# Tuning a minibinder against DnaK, swap by swap

DnaK is the bacterial Hsp70 chaperone, which helps other proteins fold. Our target is a Bacillales sequence annotated as DnaK, possibly a single domain of it.

Target sequence: MKDKVVALIDLGSNSIRLALYIIDPAGNFEEIKKAKVATRLMNHLSGNGHLSKEGIQLIINTLKQFQQVIDSFNVSEVIGFATEVIRKAVNQEGILSIIKKQTSYSFSVLSEYEEAYYGYLGVIDSITMEDGIIIDIGGGSTEVTLFRERKFVQYHSFSFGAVSLNAKFTSTNQVSSMQVNKLRSFLSSNFRSVSWLTDVKHPVIGIGGTARNLGKIYQAKYNSKQHEMKVEEIKSIARDLSLLSLNERTKIEGLSKKRKDIILPGIETIATLTEVVQAPYFIFSKRTIRDGILLGRERGG

The starting minibinder has 75 residues: MKLKDVTEEEFEELVEKIREVLEEGEDMAEFPKDIDLAEVMKLVDFLEEKLGLPIEFEAEANLKGKGSLIKLYII

Predicted starting complex, target first:
């Protein structure tokens, strides 16, 4: 039996992502290629929830680019999934129909539960920890998941993410202390509105680009290979970033330059959650919702 | 631009131009031509090998059917 190559396409709020996985006959998998295209679909979703014709065209253009890549790898299967922007779109059915017609790709629109569950599945496979809170900060939504005794218990999806928080609170070249305080108050109020988050005293595990980039900044700043960090260290990093202009942030070692604007509200989200939870520490994980989806399909199939 | 239409010498010049941009304190290089994403991925693989540095990229979508800008990042 031969290895197979599977493509996953993620229709996200800020970027559309392609990941190619090689899967051996035993079901072990490895990401062998990835691509990311900034479409900023969140900016094309109206207040009424209608995704514009321009937004749809950006999706189609991106998927046709991915098709060229996919065709060069002799892929066995293409798995498409969509999250918040498509989930919220009132014209969702029309969008998916146009995509299918013009690309032949089918997309599953993940519920908020499925998004949290696949995030959990990806994480739990990689850790031995019994209890925890998983946070996944997207562009327009943030999912928090409680697990205990390694079992999925509760989730909550917030209607904010790093992109939308930046647009609302930190969109200036230099942020003021007032802007940061308003952001923190908003985050704290939202997290405290979820009864099972306050003082639960579990570790927090971050997944997604924000958490990974915090991890890289931390490792560079403290000359460390650790994935675990103290709450005070996260706050220190957030403070340092808040004192810098966008251009100055690009000089921070470990910072992904493409996240120079959204990294601050992203890290503030993590810092505020760890505070509300009274978390003993924070860990970033390299696992993604895509890993969880693949794990669910390969072990369930 | 298509990579198959570029001589090895032209490719080396492109690599050196990118190195110079990144060494001047820029985290990215921009390409004024629309190119296929598959070609960008091959270019990134080559740049990582040639420069010995981990490189990420992000393409920007546009309404004309291809990315208008390719941004490269050294981590």
């Amino acid at each position: 039996m031969k290895d197979k190559v599977v493509a996953l396409i993620d229709l996200g709020s800020n970027s559309i992502r392609l990941a190619l996985y090689i899967i051996d006959p035993a079901g072990n998998f490895e990401e062998i290629k990835k691509a990311k295209v900034a479409t900023r679909l969140m900016n094309h979703l109206s207040g009424n929830g209608h995704l514009s014709k321009e937004g749809i065209q950006l999706i189609i253009n991106t998927l046709k680019q991915f098709q060229q890549v996919i065709d060069s790898f002799n892929v066995s299967e293409v798995i498409g999934f969509a999250t918040e922007v498509i989930r919220k779109a009132v014209n969702q059915e029309g969008i998916l129909s146009i995509i299918k017609k013009q690309t032949s790709y089918s997309f599953s629109v993940l519920s908020e539960y499925e998004e949290a569950y696949y995030g959990y599945l990806g994480v739990i496979d990689s850790i031995t920890m019994e209890d925890g809170i998983i946070i996944d900060i997207g562009g327009g939504s943030t999912e928090v998941t409680l697990f205990r005794e390694r079992k999925f218990v509760q989730y909550h999806s917030f209607s904010f993410g790093a992109v939308s928080l930046n647009a609302k609170f930190t969109s200036t070249n230099q942020v003021s202390s007032m802007q940061v305080n308003k952001l923190r108050s908003f985050l704290s109020s939202n997290f405290r509105s979820v009864s099972w988050l306050t003082d639960v005293k579990h570790p927090v595990i971050g997944i997604g680009g924000t958490a990974r980039n915090l991890g890289k900044i931390y490792q560079a700043k403290y000359n460390s290979k650790q994935h675990e960090m103290k709450v005070e260290e996260i706050k220190s990093i957030a403070r340092d970033l808040s004192l810098l202009s966008l251009n100055e942030r690009t000089k921070i070692e470990g910072l992904s330059k493409k996240r120079k604007d959204i990294i601050l509200p992203g890290i503030e989200t993590i810092a505020t959650l760890t505070e509300v939870v009274q978390a003993p520490y924070f860990i970033f994980s390299k696992r993604t919702i895509r890993d969880g989806i693949l794990l669910g399909r390969e072990r369930g199939g | 631009m298509k990579l198959k239409d570029v001589t090895e010498e032209e490719f080396e010049e492109l690599v050196e131009k990118i190195r110079e941009v990144l060494e001047e304190g820029e985290d990215m290089a921009e390409f004024p031509k629309d190119i296929d994403l598959a070609e960008v991925m091959k270019l990134v693989d080559f740049l990582e090998e040639k420069l010995g540095l981990p490189i990420e990229f992000e393409a920007e979508a546009n309404l004309k059917g291809k990315g208008s800008l390719i941004k490269l990042y050294i981590i």

The site pairs an exposed target strand, K33 to A38, with a neighboring helix that includes L58, Q65, F66 and V69. Target loops add the positive charges of R40, K257 and K258. The binder lays its second strand along the target strand, with its A59 making backbone hydrogen bonds to target K36 and A38, while its second helix rests against the target helix.

All structures and binding changes here come from computation, not from experiment. Each design builds on the current lead, the best version so far.

## 1. D27E

Swapping D27E leaves computed binding about the same. In a binder loop, D27 forms a salt bridge with target K257. The longer glutamate still leans on that lysine but hydrogen bonds to its backbone instead, apparently an even trade. The starting binder remains the current lead.

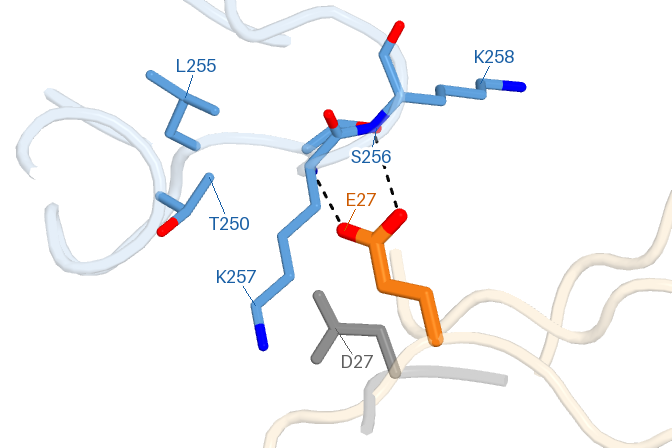
D27E near target K257 and K258, with the old side chain in gray, the new one in orange and target residues in blue. Here and below, any dashes link polar atoms that lie close in one sampled model; a bond that most other predictions lack is treated as absent in the text.

## 2. E58W

With E58W, the binder is predicted to bind more weakly. E58, on the second strand, lies against target A38. The tryptophan design cannot be placed reliably on the target, so its contacts are unknown. A bulky ring may crowd the paired strands, and losing an acid near so many lysines could also hurt. The swap is dropped.

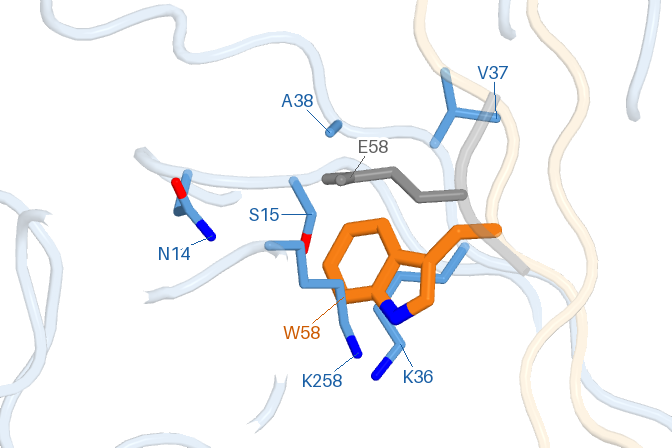
E58W beside target K36, V37 and A38.

## 3. Y73W

Y73W is predicted to be neutral. The tyrosine, on the binder's fourth strand, rests against target K257 and K258, whereas tryptophan only grazes K216 and K258. That suggests the original packing contributes little. The current lead keeps Y73.

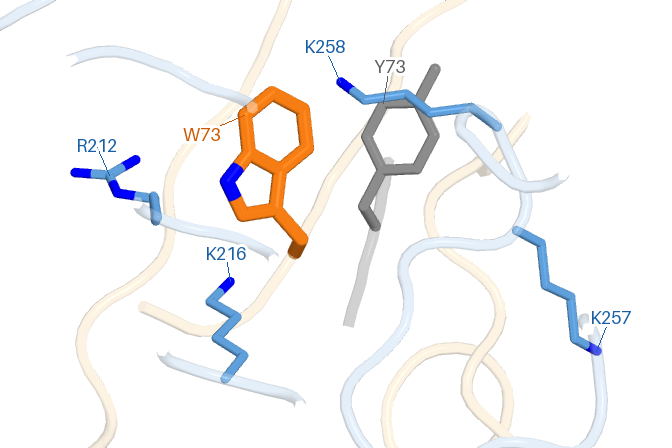
Y73W with target K216, K257 and K258.

## 4. E56G, E58Q and A61V

When E56G, E58Q and A61V are made together, computed binding goes down. All three sit on the second strand. Beforehand, E56 forms a salt bridge with target K258, E58 touches target A38, and A61 makes a backbone hydrogen bond to A38 and touches target T39.

The new design has no dependable bound arrangement. Glycine may loosen the strand, two negative charges vanish, and branched valine may fit awkwardly, but the blame cannot be assigned. None of the swaps is kept.

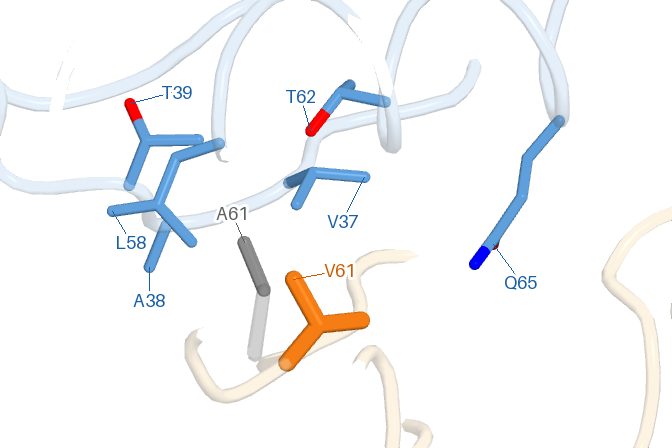
A61V, one of the three swaps, near target V37, A38 and T39.

## 5. I75R

I75R makes little difference to computed binding. The binder's last residue, I75, only brushes target K216. Arginine ends up near target K34, a pairing of like charges that a mobile chain end can probably accommodate. The current lead is unchanged.

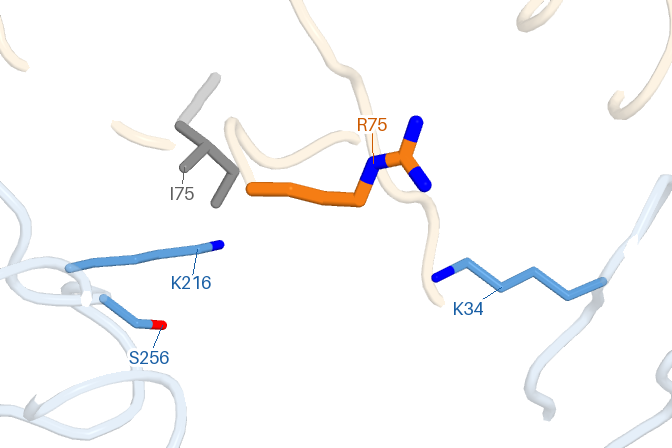
I75R near target K34, K216 and S256.

## 6. I75T

The I75T design is predicted to bind about as tightly as the current lead. Isoleucine's glancing contact with target K216 gives way to a backbone hydrogen bond. Elsewhere, binder G67 gains a backbone hydrogen bond to target Q65, and binder Y73 comes off target K258. These shifts either cancel or matter little, and I75 stays.

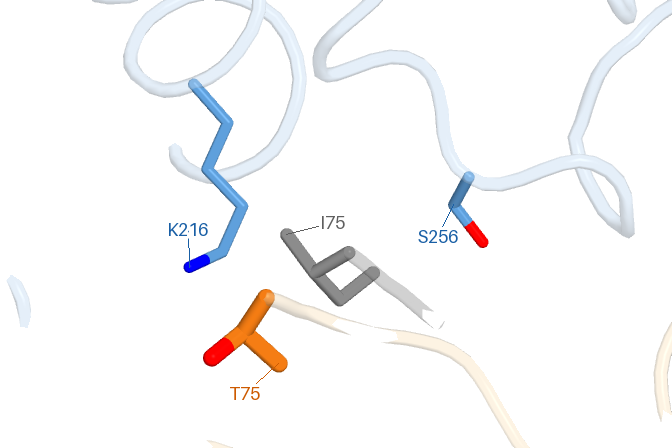
I75T beside target K216 and S256.

## 7. F57Q, A61S and I75D

Combining F57Q, A61S and I75D is predicted to be neutral. On the second strand, glutamine preserves phenylalanine's contact with target A35 and adds a hydrogen bond to the backbone of target K36. Serine still touches target T39 but lacks alanine's backbone bond to A38. The terminal aspartate gains a salt bridge with target K34 and a backbone hydrogen bond to K216.

Binder D27 and E56 also pick up polar contacts, while binder L37 loses its hydrogen bond to target Q65 and binder M41 leaves target V69. New polar contacts need not pay off, since their partners must give up bonds to water. None of these swaps carries forward.

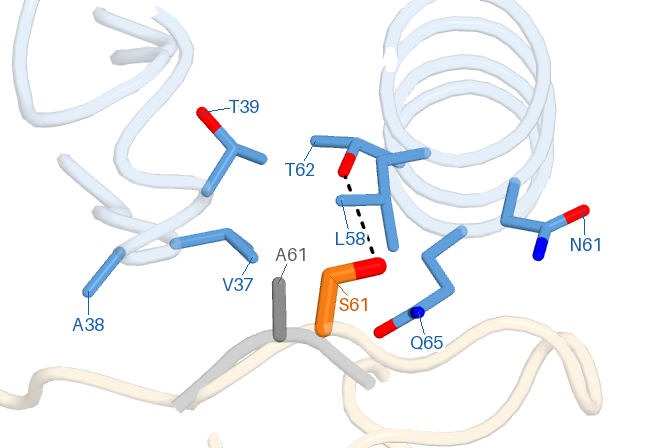
A61S, one of the three swaps, near target A38, T39 and T62.

## 8. M41E

M41E is predicted to be strongly deleterious. From the binder's second helix, M41 reaches target K33 and V69. With glutamate, the model finds no trustworthy placement for the binder. An acid beside a lysine sounds attractive, but valine and the lysine's hydrocarbon stem probably form a greasy patch where burying a charge is costly. The current lead keeps M41.

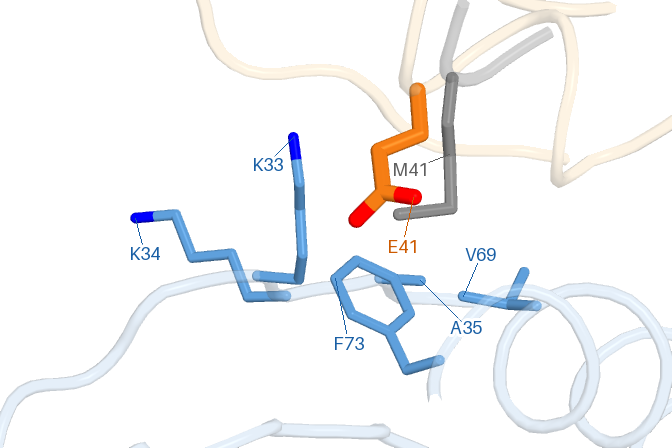
M41E facing target K33, A35 and V69.

## 9. A61M

Computed binding goes up with A61M. Alanine at this second-strand position offers a backbone hydrogen bond to target A38 and a contact with T39. Methionine trades these for packing against target V37, L58, N61, T62 and Q65, spanning strand and helix.

Its long, flexible side chain appears to fill a groove that alanine cannot reach. The valine and serine tried earlier are also shorter, though neither was tested alone. Binder D27 loses its packing against target K257, but the design still becomes the current lead.

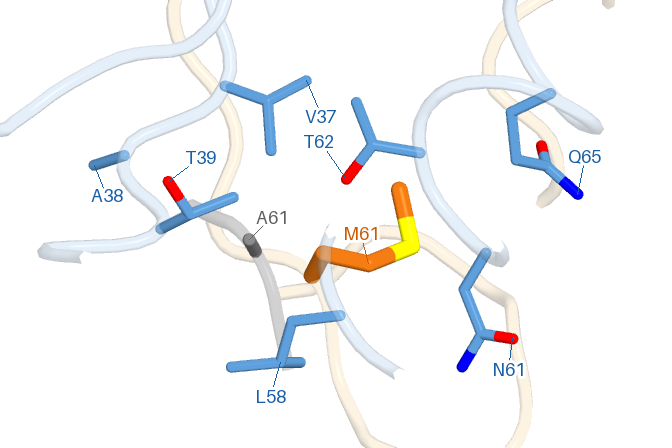
A61M among target V37, L58, N61, T62 and Q65.

## 10. D27Q

D27Q sends computed binding sharply down. In the current lead, this loop aspartate only skims target S256 and K257. Glutamine makes no lasting contact, and binder E56 stops resting on target K34.

These small changes do not explain so large a drop. Since glutamate was tolerated earlier, longer-range attraction between an acid and the target's lysines may matter. D27 stays.

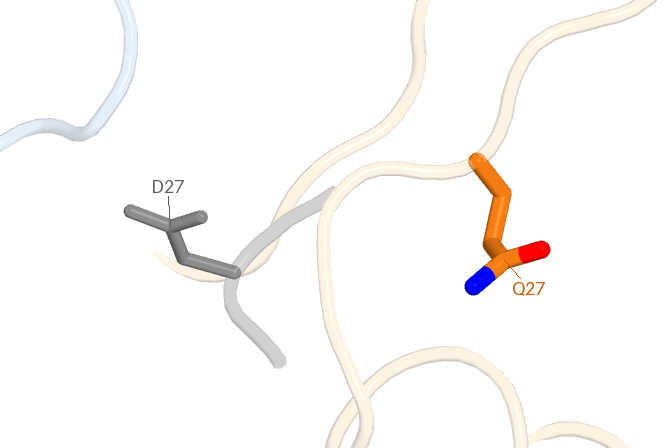
D27Q, with the old binder overlaid on the new pose and no target residue close enough to draw.

## 11. M41Q

With M41Q, the design is predicted to bind far more weakly. Methionine's contacts with target K33 and V69 give way to an uncertain placement of the whole binder. Glutamine is uncharged and similar in length to methionine, so charge alone is unlikely to explain design 8. Polarity looks like the shared problem, and the swap is discarded.

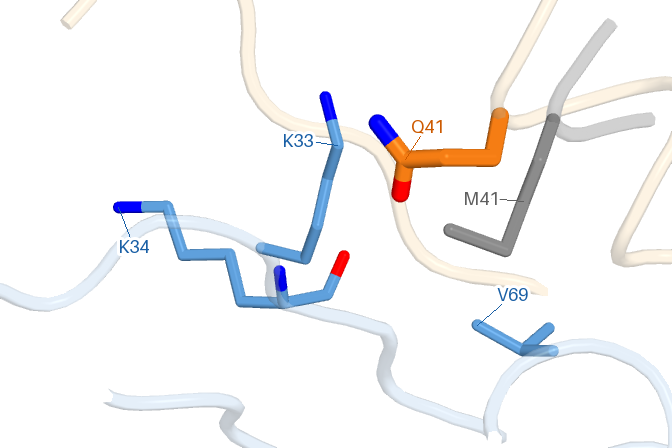
M41Q near target K33, K34 and V69.

## 12. L37I

L37I is predicted to be beneficial. Leucine, on the second helix, sits against target Q65 and F66 and hydrogen bonds to Q65 through its backbone. Isoleucine keeps all of this and also touches target V37. The two side chains are the same size, so the gain plausibly comes from where they branch. This design is now the current lead.

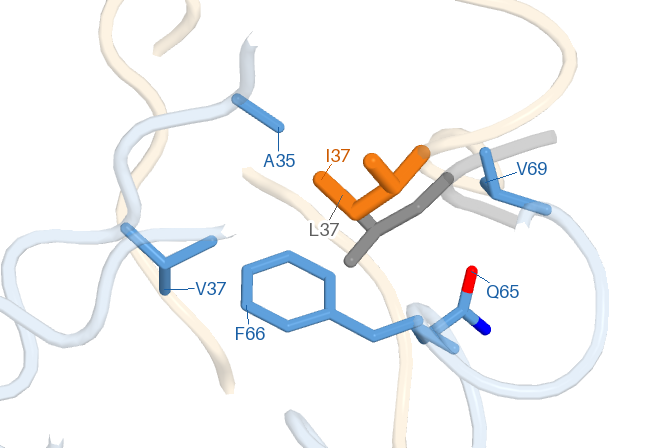
L37I with target V37, Q65 and F66.

## 13. A38L, M41V and L72I

The design carrying A38L, M41V and L72I is predicted to bind more tightly. On the second helix, A38 hardly reaches target Q65 and V69, while leucine settles against V69 and S72. Valine at binder position 41 keeps methionine's contact with target K33 but not with V69. Binder position 72, on the fourth strand, has no persistent target contact before or after.

Leucine may take over covering V69 as its neighbor shrinks, though no swap can be credited individually. Binder I37 also loses its contact with target V37. All three swaps join the current lead.

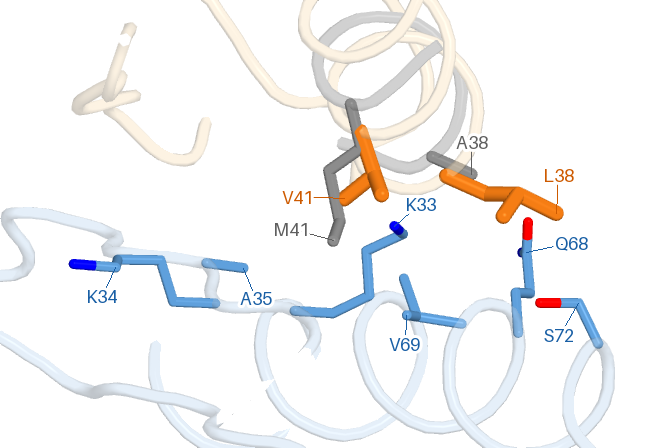
M41V and A38L opposite target K33, V69 and S72.

## 14. V41N

Computed binding falls steeply with V41N. Asparagine touches target K33 just as valine does, but its helix neighbors suffer: binder I37 loses target F66, and binder L38 loses target S72. Binder Y73 regains contact with target K258, without making up the loss. As with glutamate and glutamine, a polar group here seems to unsettle a nonpolar face. V41 stays.

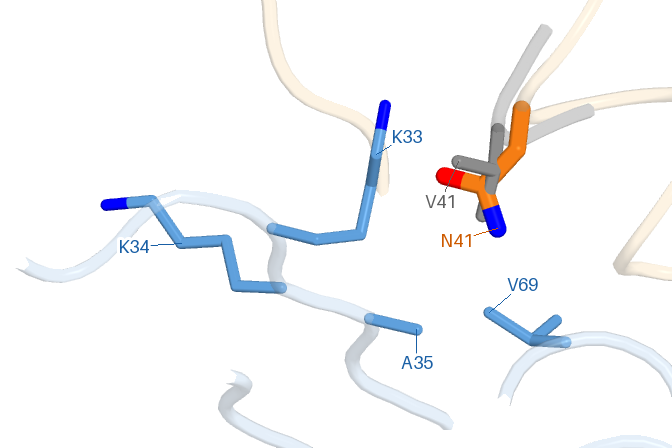
V41N beside target K33, A35 and V69.

## What this target wants

The best overall is design 13, which carries L37I, A38L, M41V, A61M and L72I and is predicted to bind far more tightly than the start, with a confidently modelled interface.

Final sequence: MKLKDVTEEEFEELVEKIREVLEEGEDMAEFPKDIDILEVVKLVDFLEEKLGLPIEFEAEMNLKGKGSLIKIYII

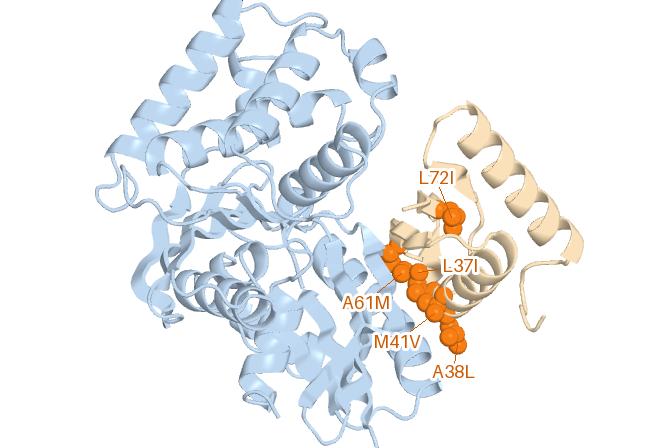
The final complex, with the target in pale blue, the binder in pale orange and side chains that differ from the start as orange spheres.

The predictions favor a paired strand with nonpolar packing beside it. Binder A59 holds the backbone of target K36 and A38, a long hydrophobic residue at binder position 61 reaches between target strand and helix, and binder L63 covers target Q57 and L58. On the second helix, they favor nonpolar side chains at 37, 38 and 41, facing target F66, V69 and K33.

Acids suit the rim in the final model, where binder D45, E56, E58 and E60 form salt bridges with target K33, K34, K36 and R40, respectively. An acid at binder position 27 also appears worth keeping, while the swaps tried at 73 and 75 change little. The predictions argue against tryptophan at 58, against the combined strand changes of design 4 and, most consistently, against a polar or charged side chain at 41.